# A helical minibinder against a plasmid stabilization system protein

The site on this plasmid stabilization system protein from Gammaproteobacteria posed a problem of mixed chemistry. Its strands displayed leucine, isoleucine and methionine side chains, bordered by loops bearing charges and exposed backbone groups. A binder had to cover the greasy surface without leaving polar groups cut off from both water and a partner.

Target sequence: MILWEKDALEDRKRLYEFLYEFNPIAADKTDDLLVEKIKLLIEQPNMGAMKPNQKGRMLIIPDVSLLVLYHLDQANIKILRILHMKQKFPE

Starting binder, 68 residues: SEAQKAYNKALKKFGEEVTERVAKGKKEGKMSKENEEFVEIFLDFAEDLEEEEGNEVAKEVVKKLKAQ

Computed backbone of the complex, before any changes:
């Protein structure tokens, strides 16, 4: 149903570790929200806008500044990448 | 639709954040490789939305981001 590609798991881990260094509570909340939003794809797999030429979709999670690239493969939702723009270094 | 409205709101908010951070990074000469990759992926996606769906929010995001 939800399948995590290796790159997506690595992205998720790197994000968590990055946030944890500044705010462990925010790291936990961000990861929880990420998982929550990805689970919503089970009910509404077309929530993300489709890329015309790549057959993938992008879910935007603005509250935590994340993009989730995913692909629909029949009954499976493949999480391809978890992308963020690192925002809060030194300040 | 309600889903599309929510998506466009998120796109607008996120696009504004990305644009601001790109502008700051370029003025300071500090764009990390990871942030450059993020921006390229996001811009490509926003361009697709502008072209295929006629999404006016995506059009504004592309315009502002390319101006950086």
């Amino acid at each position: 149903m939800i399948l995590w590609e290796k790159d997506a798991l690595e992205d998720r881990k790197r994000l968590y570790e990055f946030l944890y260094e500044f705010n462990p509570i925010a790291a936990d909340k961000t990861d929880d929200l990420l998982v929550e939003k990805i689970k919503l794809l089970i009910e509404q797999p077309n929530m993300g806008a489709m890329k015309p030429n790549q057959k993938g979709r992008m879910l935007i999670i603005p509250d935590v500044s994340l993009l989730v690239l995913y692909h629909l493969d029949q009954a499976n939702i493949k999480i391809l990448r978890i992308l963020h723009m690192k925002q809060k270094f030194p300040e | 639709s309600e889903a599309q409205k929510a998506y466009n709101k998120a796109l607008k908010k996120f696009g504004e954040e990305v644009t601001e951070r790109v502008a700051k990074g370029k003025k300071e000469g500090k764009m990390s490789k990871e942030n450059e990759e993020f921006v390229e992926i996001f811009l490509d996606f926003a361009e697709d939305l502008e072209e295929e769906e006629g999404n006016e929010v995506a059009k504004e995001v592309v315009k502002k981001l390319k101006a950086q």

All structures and effects described here came from computation, and none was measured in an experiment.

Binder helix 1 lay against target I60 and P62, while helix 2 crossed target M58, L67, L83 and M85. Each design was made from the parent sequence, meaning the best one up to that point. Swaps always name binder residues.

## The surface around target I60

The first swap, Y7->W, replaced a tyrosine that rested on target G48, A49 and I60 and hydrogen-bonded to the M58 backbone. Predicted affinity was essentially unchanged. Tryptophan kept all of this except the G48 contact, suggesting that the larger ring found nothing more of value.

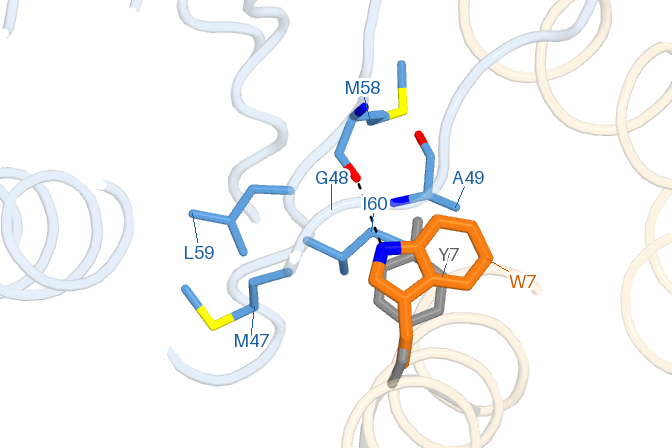
Y7->W, with the old side chain in gray, the new one in orange and target residues, including A49, M58 and I60, in blue. These views use one predicted model apiece and draw its polar contacts as dashes; some don't hold up in repeat predictions, and the text doesn't count them.

Y7->F/F38->N changed the same tyrosine along with a helix 2 phenylalanine that covered target L67, L83, H84 and M85. This design came out level in the prediction and was not kept. F7 packed against target A49, M58 and I60 without a hydrogen bond, and N38 traded the ring's packing for a bond to the target H84 backbone. Neither the hydroxyl nor that ring seemed indispensable, although the swaps could have offset each other.

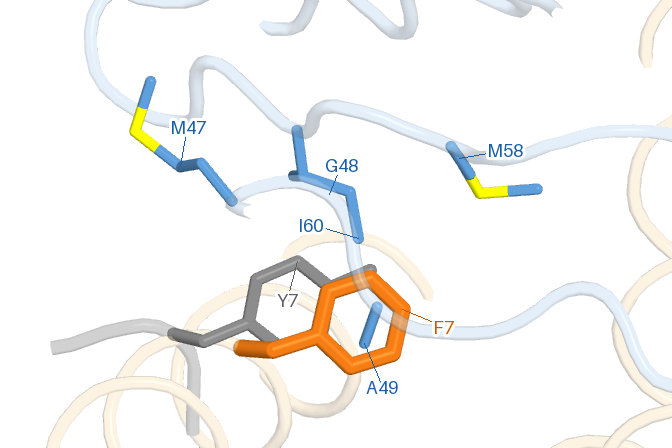
Y7->F beside target G48, A49, M58 and I60.

F14->M altered a helix 1 residue that touched target I60, P62, S65, L66 and L67. Predicted affinity rose sharply, and this became the parent sequence. Methionine reached only I60, P62 and S65, while binder F38 gained contact with target S65. A slimmer, flexible chain may have fitted better than the rigid ring and let its neighbours settle, even though it touched less of the target.

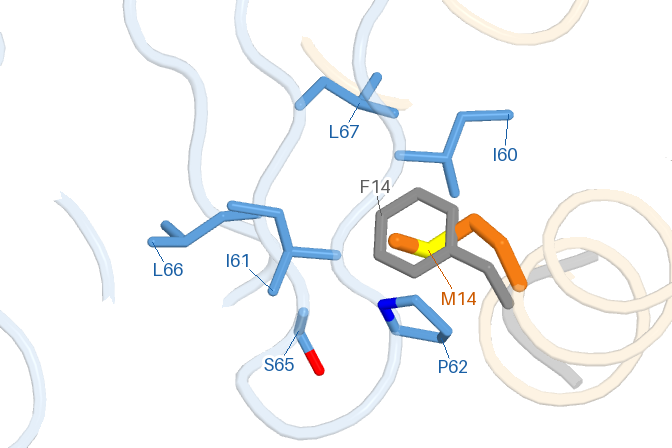
F14->M among target I60, P62, S65 and L67.

## The hydrophobic strands and the target's tail

In R21->T/E28->I/F42->M/F45->L, the old arginine had contacted target M85 and Q87, and the glutamate had grazed target F89. Binder F42 had covered target L67, and F45 target A49 and M58. The design came out far behind in the prediction, with no reliable binding arrangement from which to read contacts. Losing two aromatic rings may have undermined helix 2, but no single swap could be blamed.

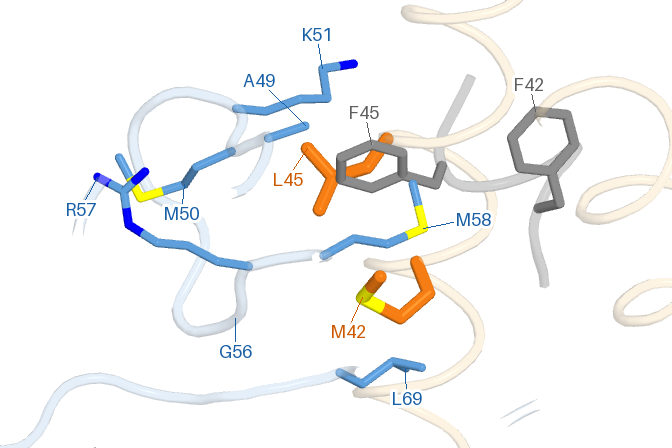
F45->L and F42->M near target A49, K51, M58 and L69.

Y7->F/R21->M/I41->D/E52->N spanned both helices. In the parent sequence, Y7 met target G48, A49 and I60, R21 met target M85 and Q87, I41 lay on target L83, and E52 brushed target K51. Predicted affinity fell steeply. F7 kept its packing, M21 retained only M85, N52 made no lasting contact, and D41 stayed against L83. A carboxylate beside leucine was a plausible culprit, since a charge pays heavily for shedding water, though this swap was not isolated.

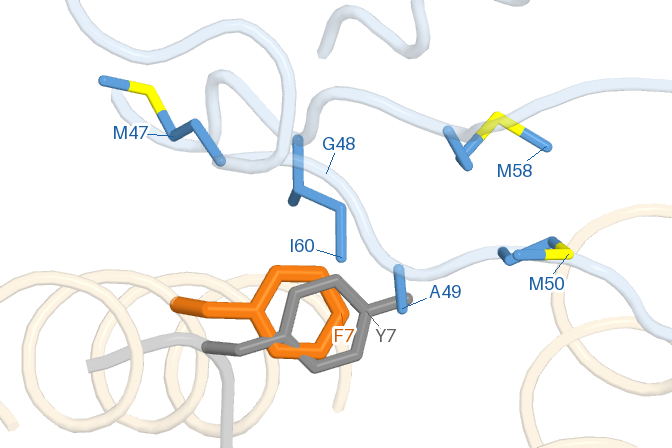
Y7->F next to target G48, A49, M50 and I60.

G25->K added a long, charged side chain where glycine had only skimmed target F89. It came out behind in the prediction. The lysine reached target F89 and E91 and bonded to the P90 backbone. Meanwhile binder E17 lost its bond to target S65, and packing on target M85 shifted from binder V18 and N35 to M14 and E17. Binder R21 also came close to the like-charged target K86. Engaging the tail apparently cost more elsewhere than it returned.

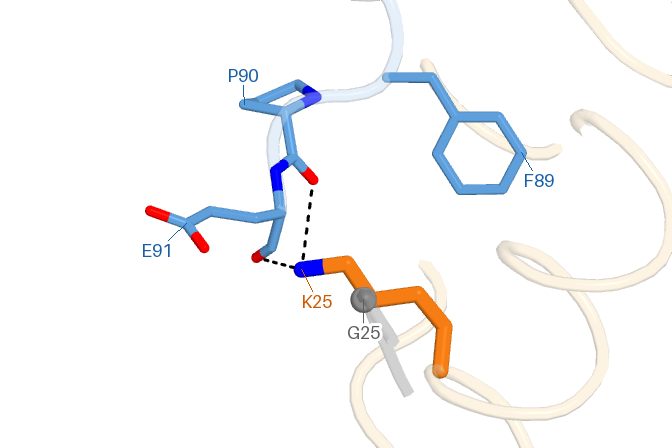
G25->K alongside target F89, P90 and E91.

E2->N/I41->T paired a position lacking any stable target contact with the isoleucine on target L83. Predicted affinity rose, and both swaps entered the parent sequence. N2 remained unengaged, T41 touched target L69 as well as L83, and binder E37 also settled onto L83. Small, uncharged threonine may have allowed a closer fit without the penalty suspected for aspartate, but a contribution from N2 could not be excluded.

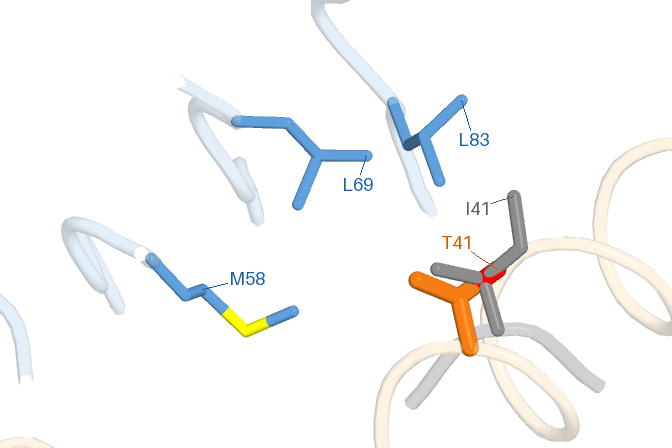
I41->T facing target M58, L69 and L83.

D44->W/F45->Y/D48->W/E52->M added bulk to the far end of helix 2. D44 had no regular partner, F45 sat on target A49 and M58, D48 formed a salt bridge with target K51, and E52 touched target P52. There was a large fall in predicted affinity, and the binder could not be placed with confidence. Crowding and the removal of three acids near K51 were both possible causes.

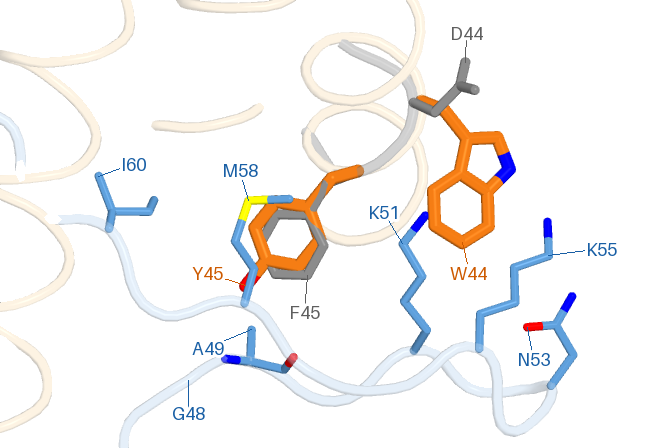
F45->Y and D44->W, laid onto the parent sequence's pose, near target A49, K51, K55 and M58.

E17->K/R21->L/F38->L/F42->L replaced two polar residues and two rings. E17 had bonded to target S65, and R21 had met target M85 and the K86 backbone. F38 had spanned target S65 to L67 and L83 to M85, with F42 also on L67. The prediction put this design behind. K17 bonded to S65 and the target P62 backbone, L21 kept only M85, L42 kept L67, and L38 no longer reached S65 or L66. Thinner packing may have outweighed the added hydrogen bond, although the four effects could not be separated.

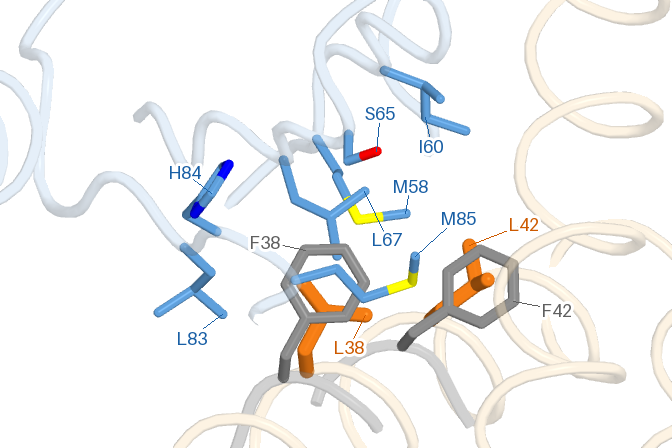
F38->L and F42->L against target S65, L67, L83 and M85.

## The loops around target P62 and K86

E34->D shortened an acid that formed a salt bridge with target R14. Predicted affinity held steady, so the parent sequence stayed. Aspartate paired with both R14 and K86 of the target, while binder N35 lost its packing against K86. The extra bridge probably added little because water competes well for exposed charges.

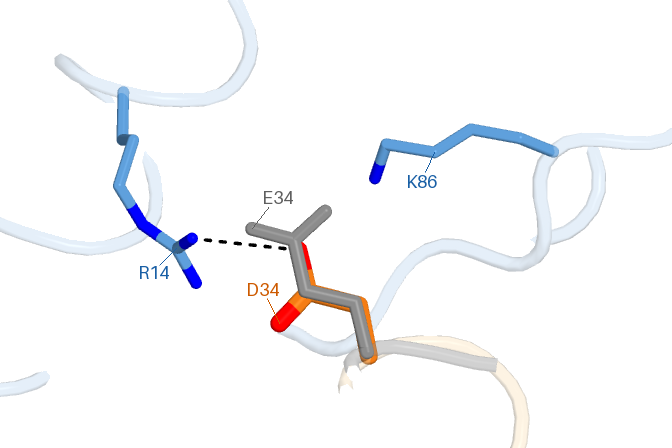
E34->D with target R14 and K86.

A10->D put a charge where alanine had touched target I60 and P62. The design came out even in the prediction and was set aside. Aspartate kept both contacts, and binder S32 and N35 gained hydrogen bonds to target E91 with no evident benefit. Position 10 may have been open enough for the carboxylate to stay hydrated.

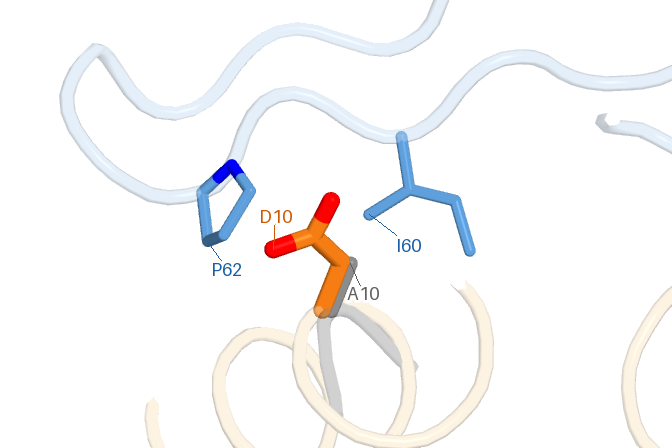
A10->D beside target I60 and P62.

R21->L, now on its own, removed the arginine that lay on target M85 and bonded to the K86 backbone. Predicted affinity barely moved, and the swap was not retained. Leucine still covered M85. Elsewhere, binder D44 gained a salt bridge to target K55, while binder E17 and N35 lost contacts with target S65 and M85, respectively. Arginine's hydrocarbon stem may have mattered more than its charged tip.

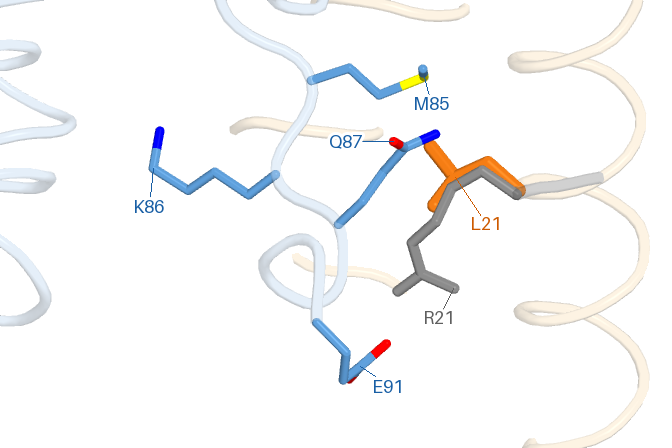
R21->L near target M85, K86, Q87 and E91.

A3->M/A10->D/E17->K/E34->D combined three earlier swaps with one at an alanine that just reached target Q44. A10 had rested on target I60 and P62, E17 had bonded to target S65, and E34 had paired with target R14. This design came out ahead in the prediction, and all four swaps passed into the parent sequence.

M3 and D10 kept their predecessors' contacts, D34 switched to target K86, and binder F45 gained target M50. K17 held S65 and added a bond to the P62 backbone. A positive charge near target D63 might have helped, but K17 had also appeared in a design that fell behind. With D10 and D34 each neutral alone and M3 never isolated, the gain could be assigned only to the combination.

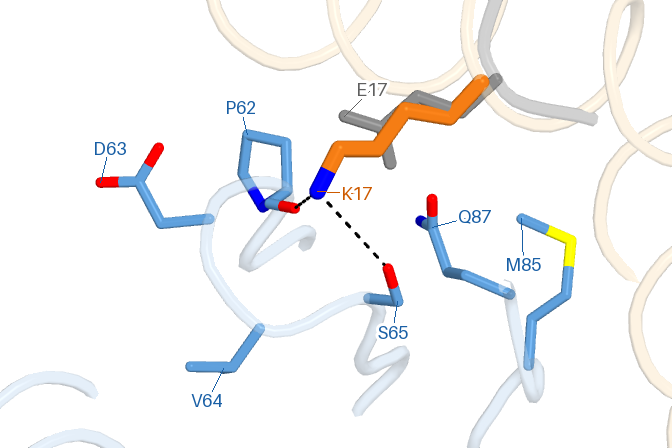
E17->K beside target P62, D63 and S65.

## Helix 3 and the two contact helices

L65->I changed a helix 3 residue with no persistent target contact. It left predicted affinity about where it was and was not adopted. Isoleucine likewise stayed off the target. Binder D44 and F45 picked up target K51 and F45 lost target M50, shifts that were presumably indirect.

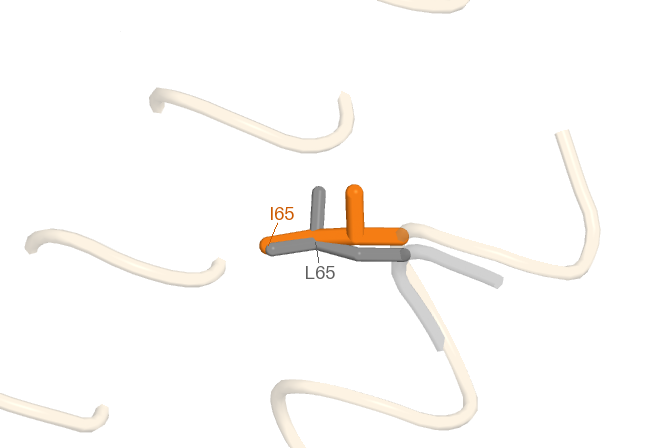
L65->I in the binder, with no target residue close enough to be drawn.

R21->L/E28->A replaced the arginine, which now met target M85 and the Q87 backbone, and a glutamate without a stable partner. The design tied with the parent sequence in the prediction and went no further. L21 kept M85, which gained contact with binder K17 and lost it with binder V18 and N35. Once again, the arginine's hydrogen bond appeared dispensable.

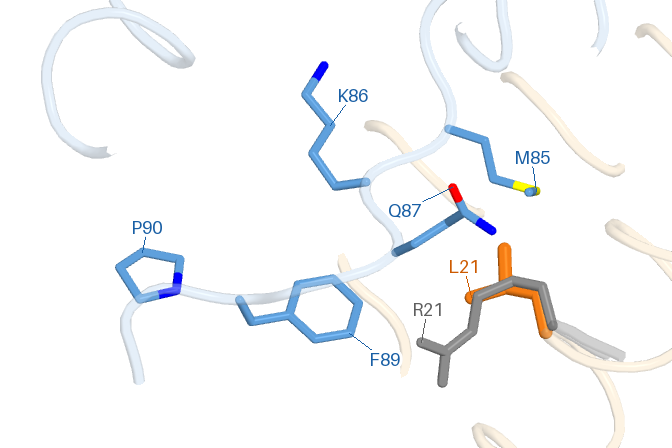
R21->L near target M85, Q87 and F89.

M14->F/R21->M/V22->T/E28->N restored phenylalanine where methionine touched target I60, P62 and S65. It also changed the arginine on target M85 and Q87, and two residues lacking steady contacts. Predicted affinity fell a long way. F14 regained target L66 and L67, M21 kept only M85, and T22 and N28 stayed unengaged. Binder D10, K17 and V18 lost contacts with target I60, S65 and M85, respectively. This fitted the idea that a ring at position 14 displaced its neighbours, although the other swaps may have contributed.

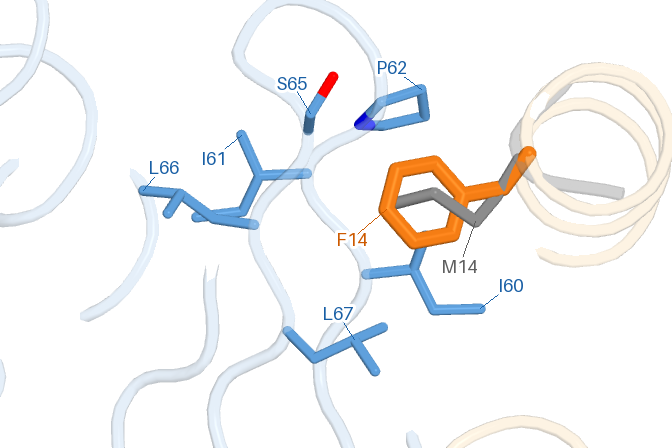
M14->F among target I60, P62, S65, L66 and L67.

D44->S removed a helix 2 charge that had no consistent partner on the target. Predicted affinity showed no real change, and the parent sequence stood. Serine made no lasting contact either, suggesting that the salt bridges D44 formed in some models were incidental.

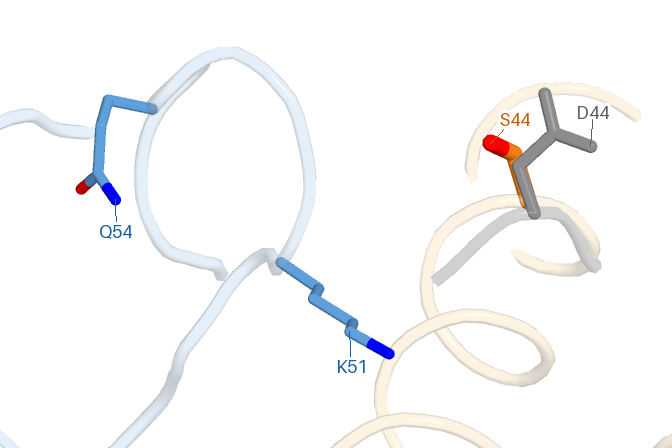
D44->S near target K51 and Q54.

## The interface as a whole

The best design carried E2->N/A3->M/A10->D/F14->M/E17->K/E34->D/I41->T. It came out far ahead of the start in the prediction, with a confidently modelled interface.

Final sequence: SNMQKAYNKDLKKMGEKVTERVAKGKKEGKMSKDNEEFVETFLDFAEDLEEEEGNEVAKEVVKKLKAQ

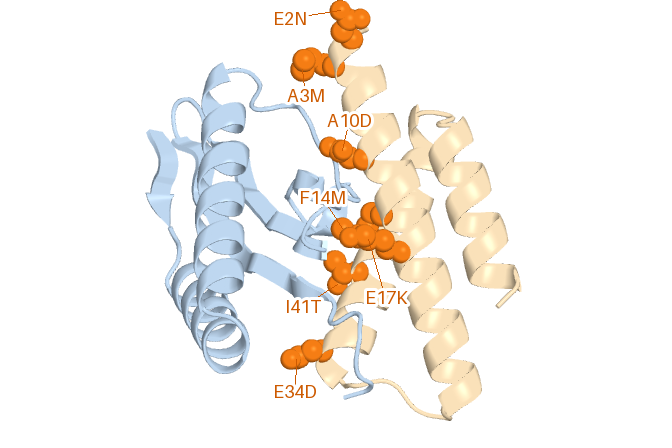
The whole final complex, with the target in pale blue, the binder in pale orange and side chains that differ from the start as orange spheres.

On helix 1, the predictions favored flexible methionine over phenylalanine at binder position 14, against target I60, P62 and S65. This was the only gain traced to a single swap. Binder Y7 and L11 also covered I60, and other aromatics were tolerated at position 7. On helix 2, the best design placed small, uncharged T41 against target L69 and L83, with phenylalanines at 38, 42 and 45 over the hydrophobic strands. Position 38 did accept asparagine in one paired swap.

Around that core, the favored combination included binder K17 bonding to target P62 and S65, and binder K13, D34 and E37 pairing with target D63, K86 and R81, respectively. Either arginine or leucine at position 21 served to cover target M85.

The predictions argued against phenylalanine at binder position 14 and lysine at 25. Less certainly, because the swaps came in groups, they disfavored an acid at 41, replacing two helix 2 phenylalanines at once, and loading that helix's far end with bulky residues. Overall, they favored side chains that fitted the hydrophobic surface and left neighbouring contacts intact, while extra contacts alone were no assurance of higher predicted affinity.